Scientist: The target is bacterial 6-carboxy-5,6,7,8-tetrahydropterin synthase: MKFNYEAPETVERPTGDSLIYTKSRVMIVKKLTFDAAHHLYDYDGKCRALHGHTYHVDLGISGFLDHRGMTLDFGDLKKIFKEHLEPLLDHRYLNESLPYMNTTAENMSAWIFETLGQHLPDERGLRVEFVKLYETPTAFAEVRREWMNEA

The starting minibinder is: NEERREKVRKLIKRVRQKHRERVKENGDLAKADVFVFNEEDLEELKEAMGAELDKNLEPGTEDDFDR

A model of the two together, with the target as the first chain:
Amino acid sequence: MKFNYEAPETVERPTGDSLIYTKSRVMIVKKLTFDAAHHLYDYDGKCRALHGHTYHVDLGISGFLDHRGMTLDFGDLKKIFKEHLEPLLDHRYLNESLPYMNTTAENMSAWIFETLGQHLPDERGLRVEFVKLYETPTAFAEVRREWMNEA
Amino acid sequence: NEERREKVRKLIKRVRQKHRERVKENGDLAKADVFVFNEEDLEELKEAMGAELDKNLEPGTEDDFDR
Repeated sequence: MKFNYEAPETVERPTGDSLIYTKSRVMIVKKLTFDAAHHLYDYDGKCRALHGHTYHVDLGISGFLDHRGMTLDFGDLKKIFKEHLEPLLDHRYLNESLPYMNTTAENMSAWIFETLGQHLPDERGLRVEFVKLYETPTAFAEVRREWMNEA
Repeated sequence: NEERREKVRKLIKRVRQKHRERVKENGDLAKADVFVFNEEDLEELKEAMGAELDKNLEPGTEDDFDR
């Protein structure tokens, strides 16, 4: 007789004191995209001319889990980015919208790191761990929390 | 201002769309995530931005996408 493997009739909420599996800090990562145009100041290469990128950005956020077992809801992270960063990034001429820098991937990744950190909820040790900004599928700049704090 | 931002947004959207169509036709465009502002596109940006744009800004060509 073959053994029949059947799903349970019901799936119930765990009964413990919380839905939290670990008391450890846990990092989540969310990838987002935006399109922008720019040119580089003081550059003799081809990027001196006006051009655009479809940027991909990886956002690494860590913290202790909330009552649902989440560091930060991925949707809430997306909302923060859309509300506070996208107005200066998406479909923008970056030389206008970020006027205090040469808009290299390096400078932009640092700006994203700092700006995102300013808008995270101040709870459960939430912090930006890294930002990785891709100008193309093969070229990115990355900043990490430990490097931003070395100065 | 809102009008300038909307003009810039529409320009970027159009330039990116032209790039997507070119990538689709060629299949092997080396830098799929980089797009060109040609001379006409640059003139449209200059019109929207006015005196706030770098006067030495040059249009790009297909061969300018190395960074």

Colleague: Every structure and binding effect here is a computed estimate, not a measurement.

Scientist: Consider V23A with D33H. The binder's Val23 has no lasting contact, while Asp33 pairs backbones with the target's Thr54 and rests against it and Pro137. Does predicted binding rise, fall or hold?

Colleague: It holds, so the starting design remains the current lead. Ala23 stays clear, and His33 keeps the backbone bond and the Pro137 contact. That bond needs no particular side chain, which may explain the tolerance.

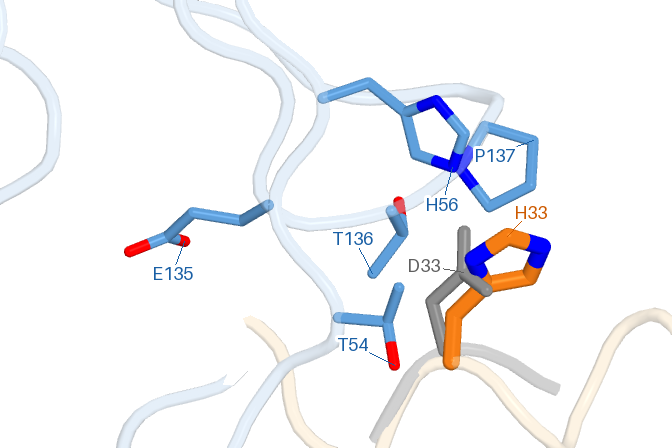
D33H near the target's Thr54 and Pro137, with the old side chain gray, the new one orange and target residues blue. Dashes in these pictures mark polar contacts in a single prediction; the description keeps to bonds found in a majority of the models.

Scientist: Should D33R with F37I count as a gain of binding? Asp33 is as before, and the binder's Phe37 lies against the target's Ala37, Leu50 and His51.

Colleague: No, the predicted loss is large, with no reliable bound arrangement. Branched isoleucine may fill the ring's space poorly, or long, charged arginine may not suit position 33.

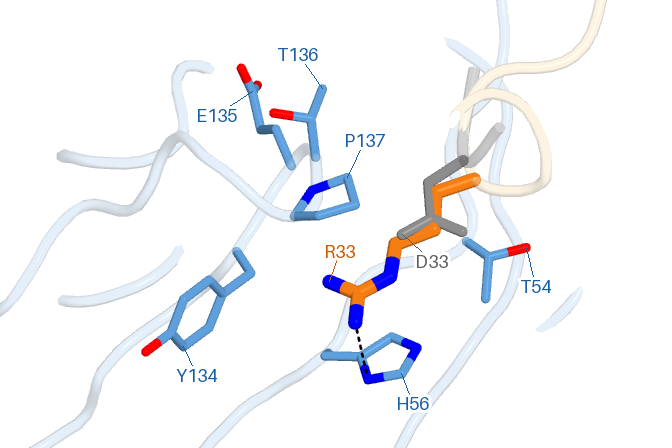
D33R beside the target's Thr54, Thr136 and Pro137.

Scientist: How do E52K and N56D alter the interaction? The binder's Glu52 sits near the target's like-charged Glu96, and Asn56 makes no regular contact.

Colleague: The predicted interaction is essentially unaltered, and the current lead stays. Neither new residue settles on the target, so the repulsion removed was probably minor.

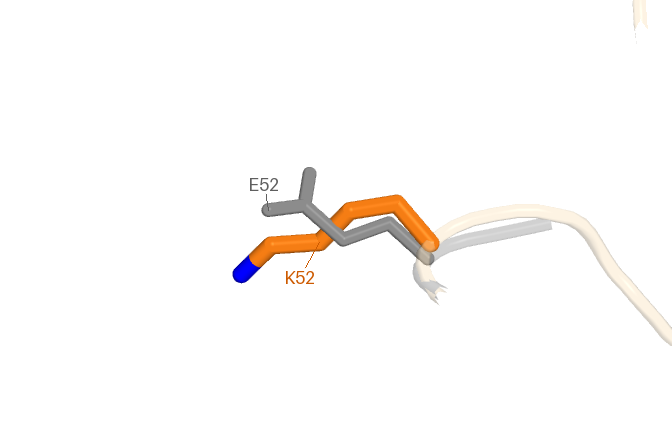
E52K, with no target residue near enough to draw.

Scientist: Do L53V and E58Q give the target a stronger partner? The binder's Leu53 touches the target's Tyr93, and Glu58 has a salt bridge to Arg48 and a backbone bond to Leu50.

Colleague: No, an equivalent one in the prediction, and neither is kept. Val53 only grazes Tyr93. Gln58 retains the backbone bond without the salt bridge, suggesting that charge pair is dispensable.

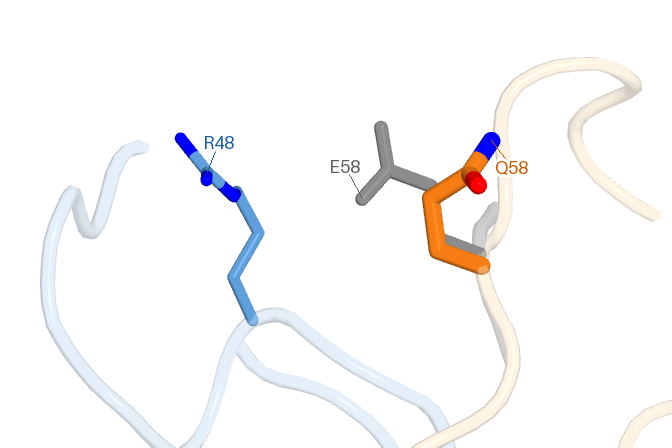
E58Q beside the target's Arg48.

Scientist: Consider R4K and R16K, in the binder's first helix. Arg4 forms a salt bridge with the target's Glu96, and Arg16 with Asp35. What happens to binding?

Colleague: It is predicted to hold, leaving the current lead in place. Lys4 lets go, while Lys16 keeps its bridge and hydrogen-bonds to the target's Thr54. Either positive side chain seems to serve opposite Asp35.

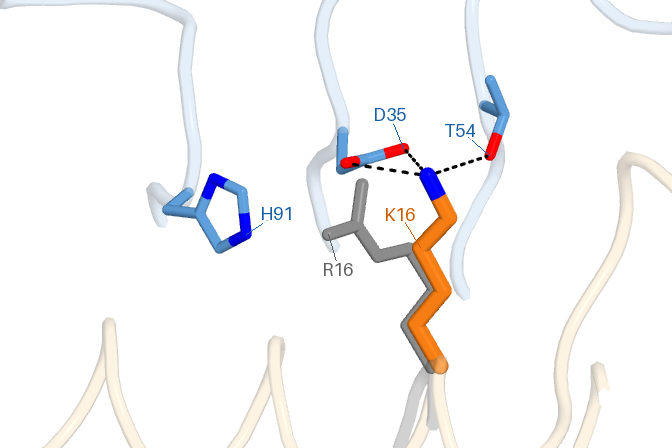
R16K with the target's Asp35, Thr54 and His91.

Scientist: Is K13E, V34S, N56D and L57V a gain-of-binding combination? The binder's Lys13 grazes the target's His91, Val34 skims the region around His53, Asn56 is free, and Leu57 lies on His39 and Leu50.

Colleague: Yes, it gains predicted binding and becomes the current lead. Glu13 hydrogen-bonds to the target's His91 and Ser34 to His53. Val57 keeps leucine's partners and Asp56 stays free, while the binder's Asp54 now bonds to the target's His39. Polar partners for these histidines plausibly help, though no mutation is isolated.

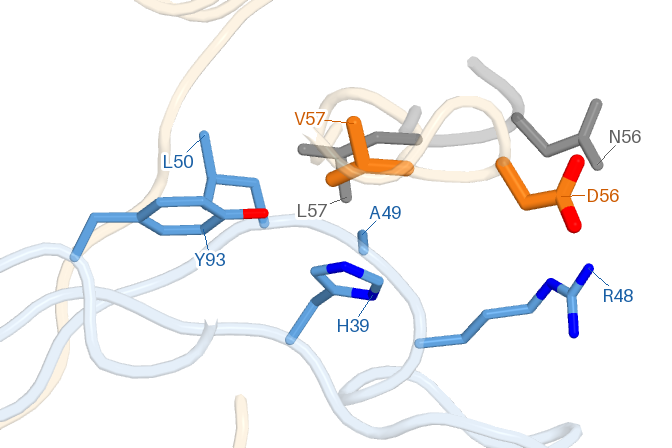
L57V and N56D near the target's His39 and Leu50.

Scientist: State how F35Y, L45V, L53R and D66F alter the interaction. The binder's Phe35 pairs backbones with the target's Gly52 and covers it and His53. Leu45 touches Leu50 and Tyr93, Leu53 touches Tyr93, and Asp66 brushes Thr136.

Colleague: The predicted interaction is diminished. Tyr35 adds hydrogen bonds to the target's Asp35 and His53 backbone, and Phe66 finds no partner. Val45 and Arg53 both leave Tyr93, the arginine turning to Asn95 and Glu96. Losing that hydrophobic cover may outweigh the new bonds.

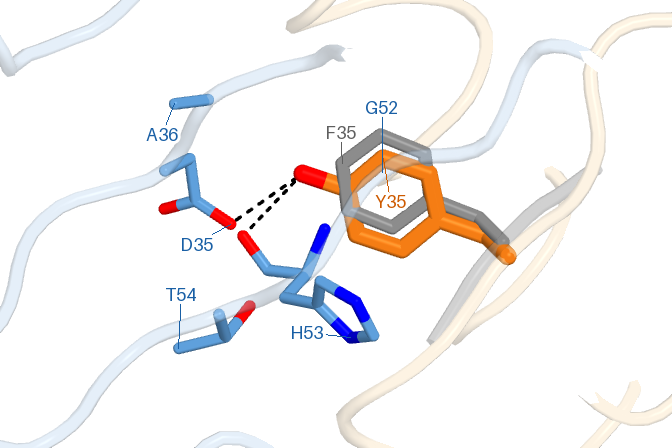
F35Y among the target's Asp35, Gly52 and His53.

Scientist: Would D33H, M49L and L53V make a stronger partner? The binder's Asp33 meets the target's Thr54 and Pro137, Met49 touches Tyr93 and Glu96, and Leu53 touches Tyr93.

Colleague: Yes, a stronger one by prediction, and this is now the current lead. His33 keeps the backbone bond and lies on the target's Thr136 and Pro137. Leu49 and Val53 both meet Tyr93, which gains a backbone hydrogen bond from the binder's Asp54. The fit around that ring may be better. D33H and L53V appeared in neutral steps earlier, but on a different background, so M49L cannot take sole credit.

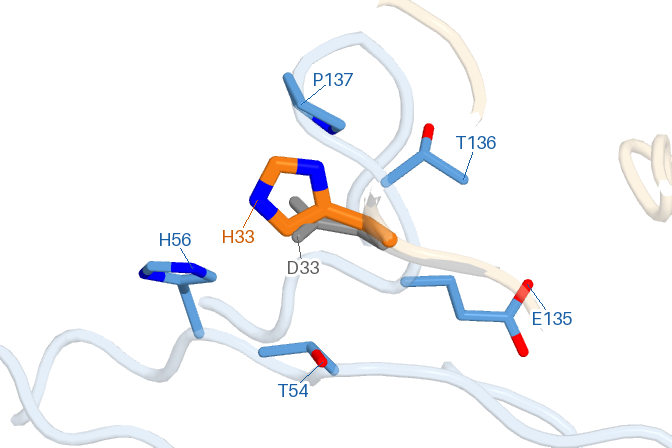
D33H with the target's Thr54, Thr136 and Pro137.

Scientist: Consider R16Y, L42M, L49F and E52A. The binder's Arg16 bridges to the target's Asp35, Leu42 touches Leu50, Leu49 touches Tyr93, and Glu52 lies against Glu96. Does binding go up or down, or stay level?

Colleague: It drops sharply in the prediction, and no trustworthy complex emerges. Losing the charge at 16 or crowding Tyr93 with phenylalanine could be responsible, but there are no contacts to judge by.

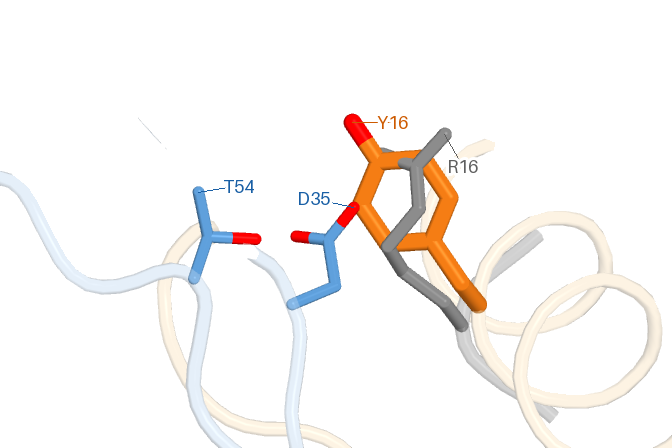
R16Y near the target's Asp35 and Thr54.

Scientist: Should F37W, V53L and F65Q be considered a gain? The binder's Phe37 touches the target's Ala37, Leu50 and His51, Val53 touches Tyr93, and Phe65 now lies across Lys46, Cys47 and His51.

Colleague: No, they lose a great deal of predicted binding. Trp37 and Leu53 keep the same partners, but Gln65 disengages, and the binder's Glu62 leaves the target's Lys46. The missing ring at 65 is a likely cause, though tryptophan's bulk may contribute.

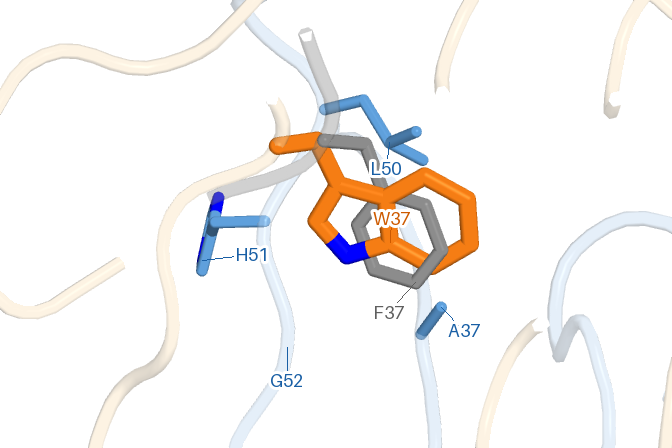
F37W against the target's Ala37, Leu50 and His51.

Scientist: How does R16W with F65Q change the interaction? These replace the binder's bridge to the target's Asp35 and its ring on Lys46, Cys47 and His51.

Colleague: The predicted interaction is greatly diminished. Trp16 hydrogen-bonds to the target's Asp35 and Thr54 but offers no charge, and Gln65 holds only His51. Suspicion of F65Q grows, although the lost salt bridge could matter too.

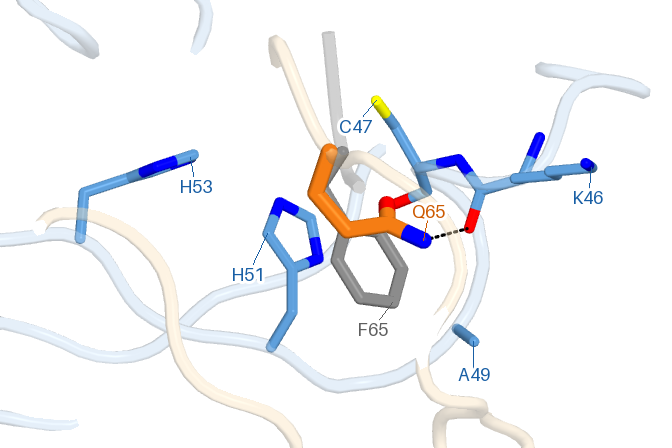
F65Q near the target's Lys46, Cys47 and His51.

Scientist: Do F37M, V57L and F65E make a stronger partner than the current lead? The binder's Phe37 and Phe65 share the target's His51, and Val57 touches His39 and Leu50.

Colleague: No, a weaker one is predicted. Met37 keeps the ring's partners and Leu57 additionally reaches the target's Tyr93, but Glu65 scarcely meets His51. Even with Lys46 nearby, a carboxylate seems a poor substitute for a broad nonpolar face.

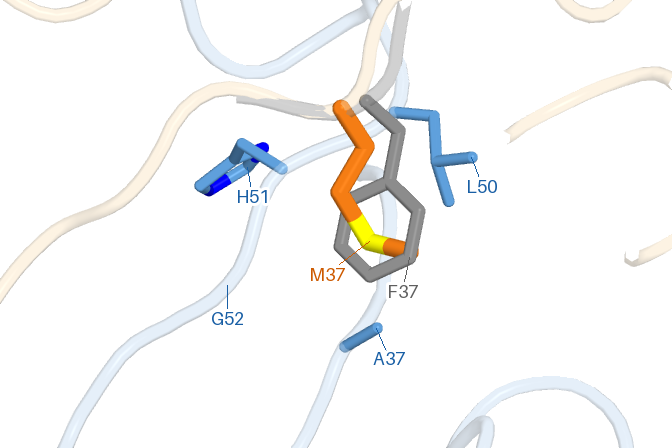
F37M against the target's Ala37, Leu50 and His51.

Scientist: Consider F35G, E52G, V57I and R67W. The binder's Phe35 covers the target's Gly52 and His53, Glu52 meets Glu96, and Val57 meets His39 and Leu50. Arg67 lies on Leu40 and Tyr43 and bridges to Glu106. What does binding do?

Colleague: It falls steeply in the prediction, leaving no dependable placement. Glycine removes a ring and may loosen the binder's pairing strand, while tryptophan cannot supply the terminal salt bridge. Their shares cannot be separated.

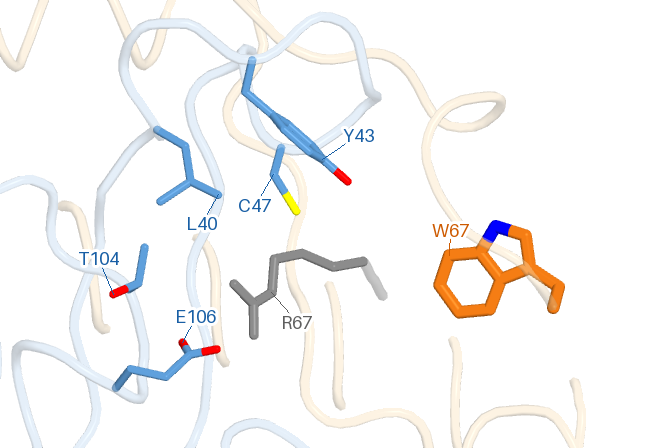
R67W, with the variant laid onto the earlier design's pose, near the target's Leu40, Tyr43 and Glu106.

Scientist: Is V36A with E52K a gain-of-binding variant? The binder's Val36 is in the strand, without a lasting contact, and Glu52 presses on the target's like-charged Glu96.

Colleague: Yes, it gains predicted binding and becomes the current lead. Lys52 rests on the target's Glu96, Ala36 brushes Leu50, and the binder's Phe37 gains a backbone bond to Leu50. Alanine may let the strand settle closer. Charge relief could also help, though E52K was part of a neutral step earlier.

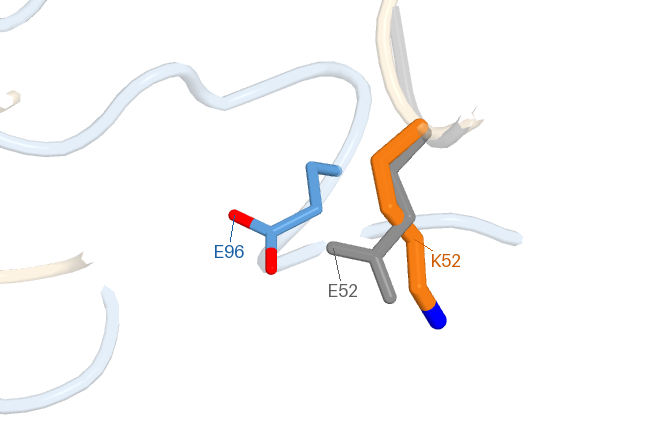
E52K beside the target's Glu96.

Scientist: State the effect of R5M, R9L, R16K and F65E. The binder's Arg5 bonds to the target's Pro87 backbone and lies on like-charged Arg92. Arg9 touches His91, Arg16 bridges to Asp35, and Phe65 covers Lys46, Cys47 and His51.

Colleague: The predicted interaction is diminished. Met5 stays on Arg92 without the hydrogen bond, while Leu9 and Lys16 keep their partners. Glu65 only skims Lys46 and Cys47, and the binder's Glu62 loses its bridge to Lys46. Position 65 is again a plausible cause.

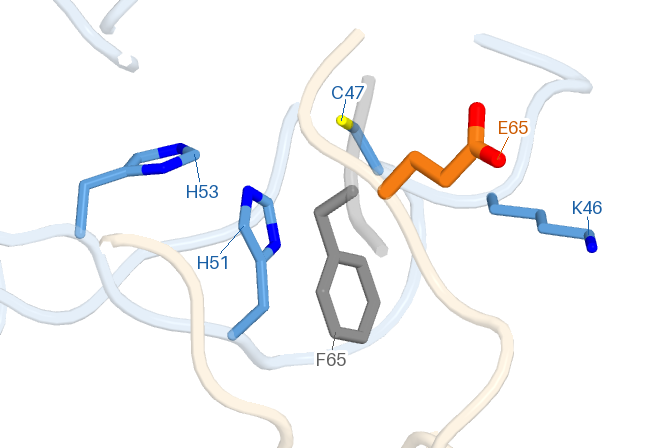
F65E near the target's Lys46, Cys47 and His51.

Scientist: Do A30E, D54P and E58Q offer a stronger partner? The binder's Ala30 is free, Asp54 touches the target's His39 and has a backbone bond to Tyr93, and Glu58 engages Arg48 and Leu50.

Colleague: No, the predicted partner is equivalent, so the current lead stands. Glu30 stays free. Pro54 keeps His39 but loses the Tyr93 bond, and Gln58 keeps only its backbone bond to Leu50. Neither lost interaction appears essential.

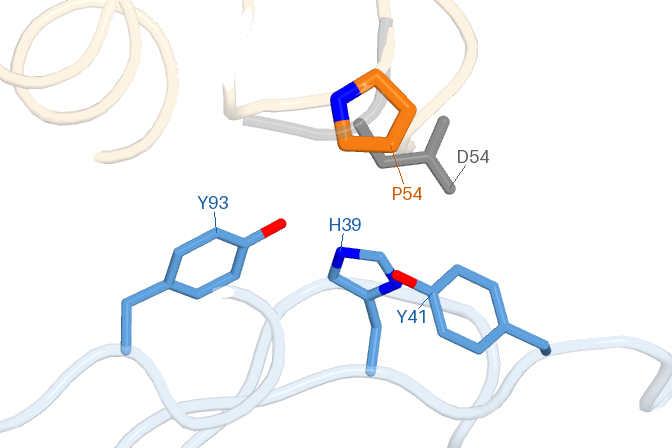
D54P with the target's His39, Tyr41 and Tyr93.

Scientist: Consider R9H, R16A and H33L. The binder's Arg9 touches the target's His91, Arg16 bridges to Asp35, and His33 meets Thr54 and Pro137. Is binding raised, lowered or preserved?

Colleague: Lowered, by prediction. His9 keeps His91, and Leu33 spreads further, onto the target's His56, Glu135 and Thr136. Ala16 hardly reaches Asp35, and the binder's Arg20 takes over the salt bridge. That replacement may not make up for a long, positive side chain at 16.

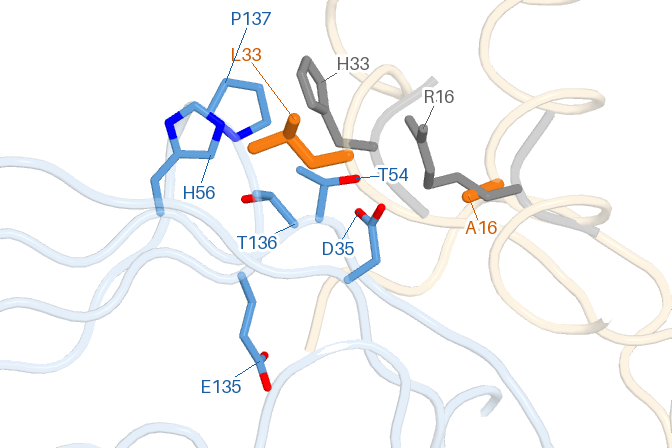
H33L and R16A near the target's Asp35, Thr54 and Pro137.

Scientist: Should K52G with G60A count as a gain? The binder's Lys52 rests on the target's Glu96, and Gly60 brushes Ala49 and Leu50.

Colleague: No, predicted binding is neutral, and neither is kept. Gly52 only grazes the target's Tyr93 and Glu96, and Ala60 touches as lightly as glycine did. A positive charge at 52 therefore seems unnecessary.

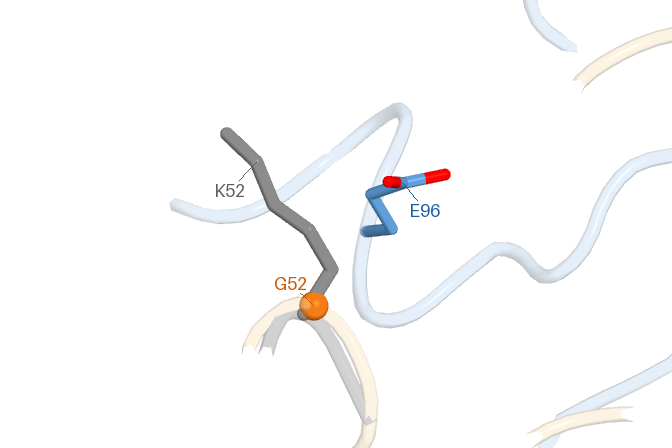
K52G beside the target's Glu96.

Scientist: How do V8M, S34Q, K52N and E58Q alter the interaction? The binder's Val8 skims the target's His91 and Tyr93, Ser34 bonds to His53, Lys52 touches Glu96, and Glu58 engages Arg48 and Leu50.

Colleague: The predicted interaction is diminished. Met8 lies on the target's Arg92 and Tyr93, Asn52 bonds to Glu96, and Gln58 again drops the salt bridge. Gln34 trades the His53 bond for contact with Thr136. Since positions 52 and 58 tolerated changes before, the lost serine bond or the longer methionine is the likelier cause.

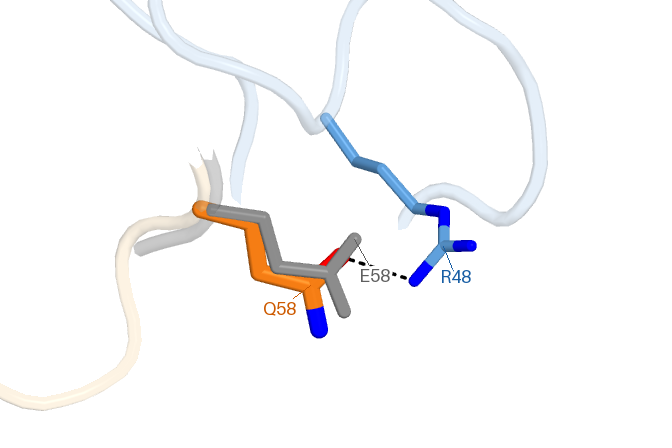
E58Q next to the target's Arg48.

Scientist: Which design comes out best overall?

Colleague: The current lead, carrying K13E, D33H, V34S, V36A, M49L, E52K, L53V, N56D and L57V. It is predicted to bind far better than the start, with a confidently modelled interface: NEERREKVRKLIERVRQKHRERVKENGDLAKAHSFAFNEEDLEELKEALGAKVDKDVEPGTEDDFDR

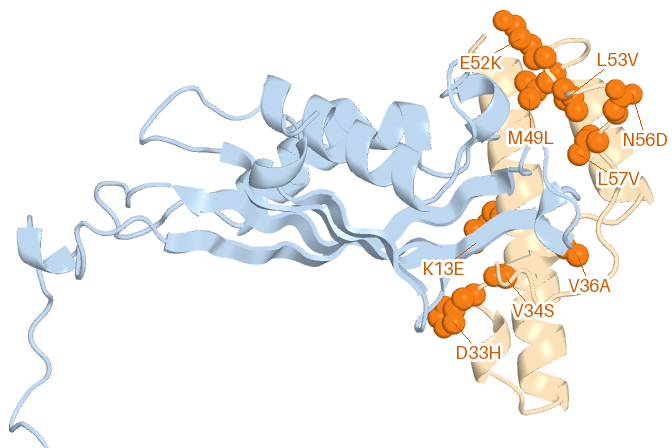
The final complex, with the target pale blue, the binder pale orange and side chains differing from the start as orange spheres.

Scientist: What does this target want from a binder?

Colleague: The predictions favor backbone pairing from binder positions 33, 35 and 37 to the target's Thr54, Gly52 and Leu50, with phenylalanines at 35 and 37, a small hydrogen-bonding serine at 34 and alanine at 36. They favor aliphatic side chains at 42, 45, 49, 53 and 57 over the target's Leu50 and Tyr93, and phenylalanine at 65 across Lys46, Cys47 and His51. In the binder's first helix, they favor arginine or lysine at 16 facing the target's Asp35, with Ile12 and Glu13 meeting His91.

Binder positions 52 and 58 look forgiving. The changes to avoid are polar replacements at 65, uncharged ones at 16, and stripping the hydrophobic cover from Tyr93, since extra contacts elsewhere did not rescue such designs. Mutations always came in groups, so each of these preferences remains an inference.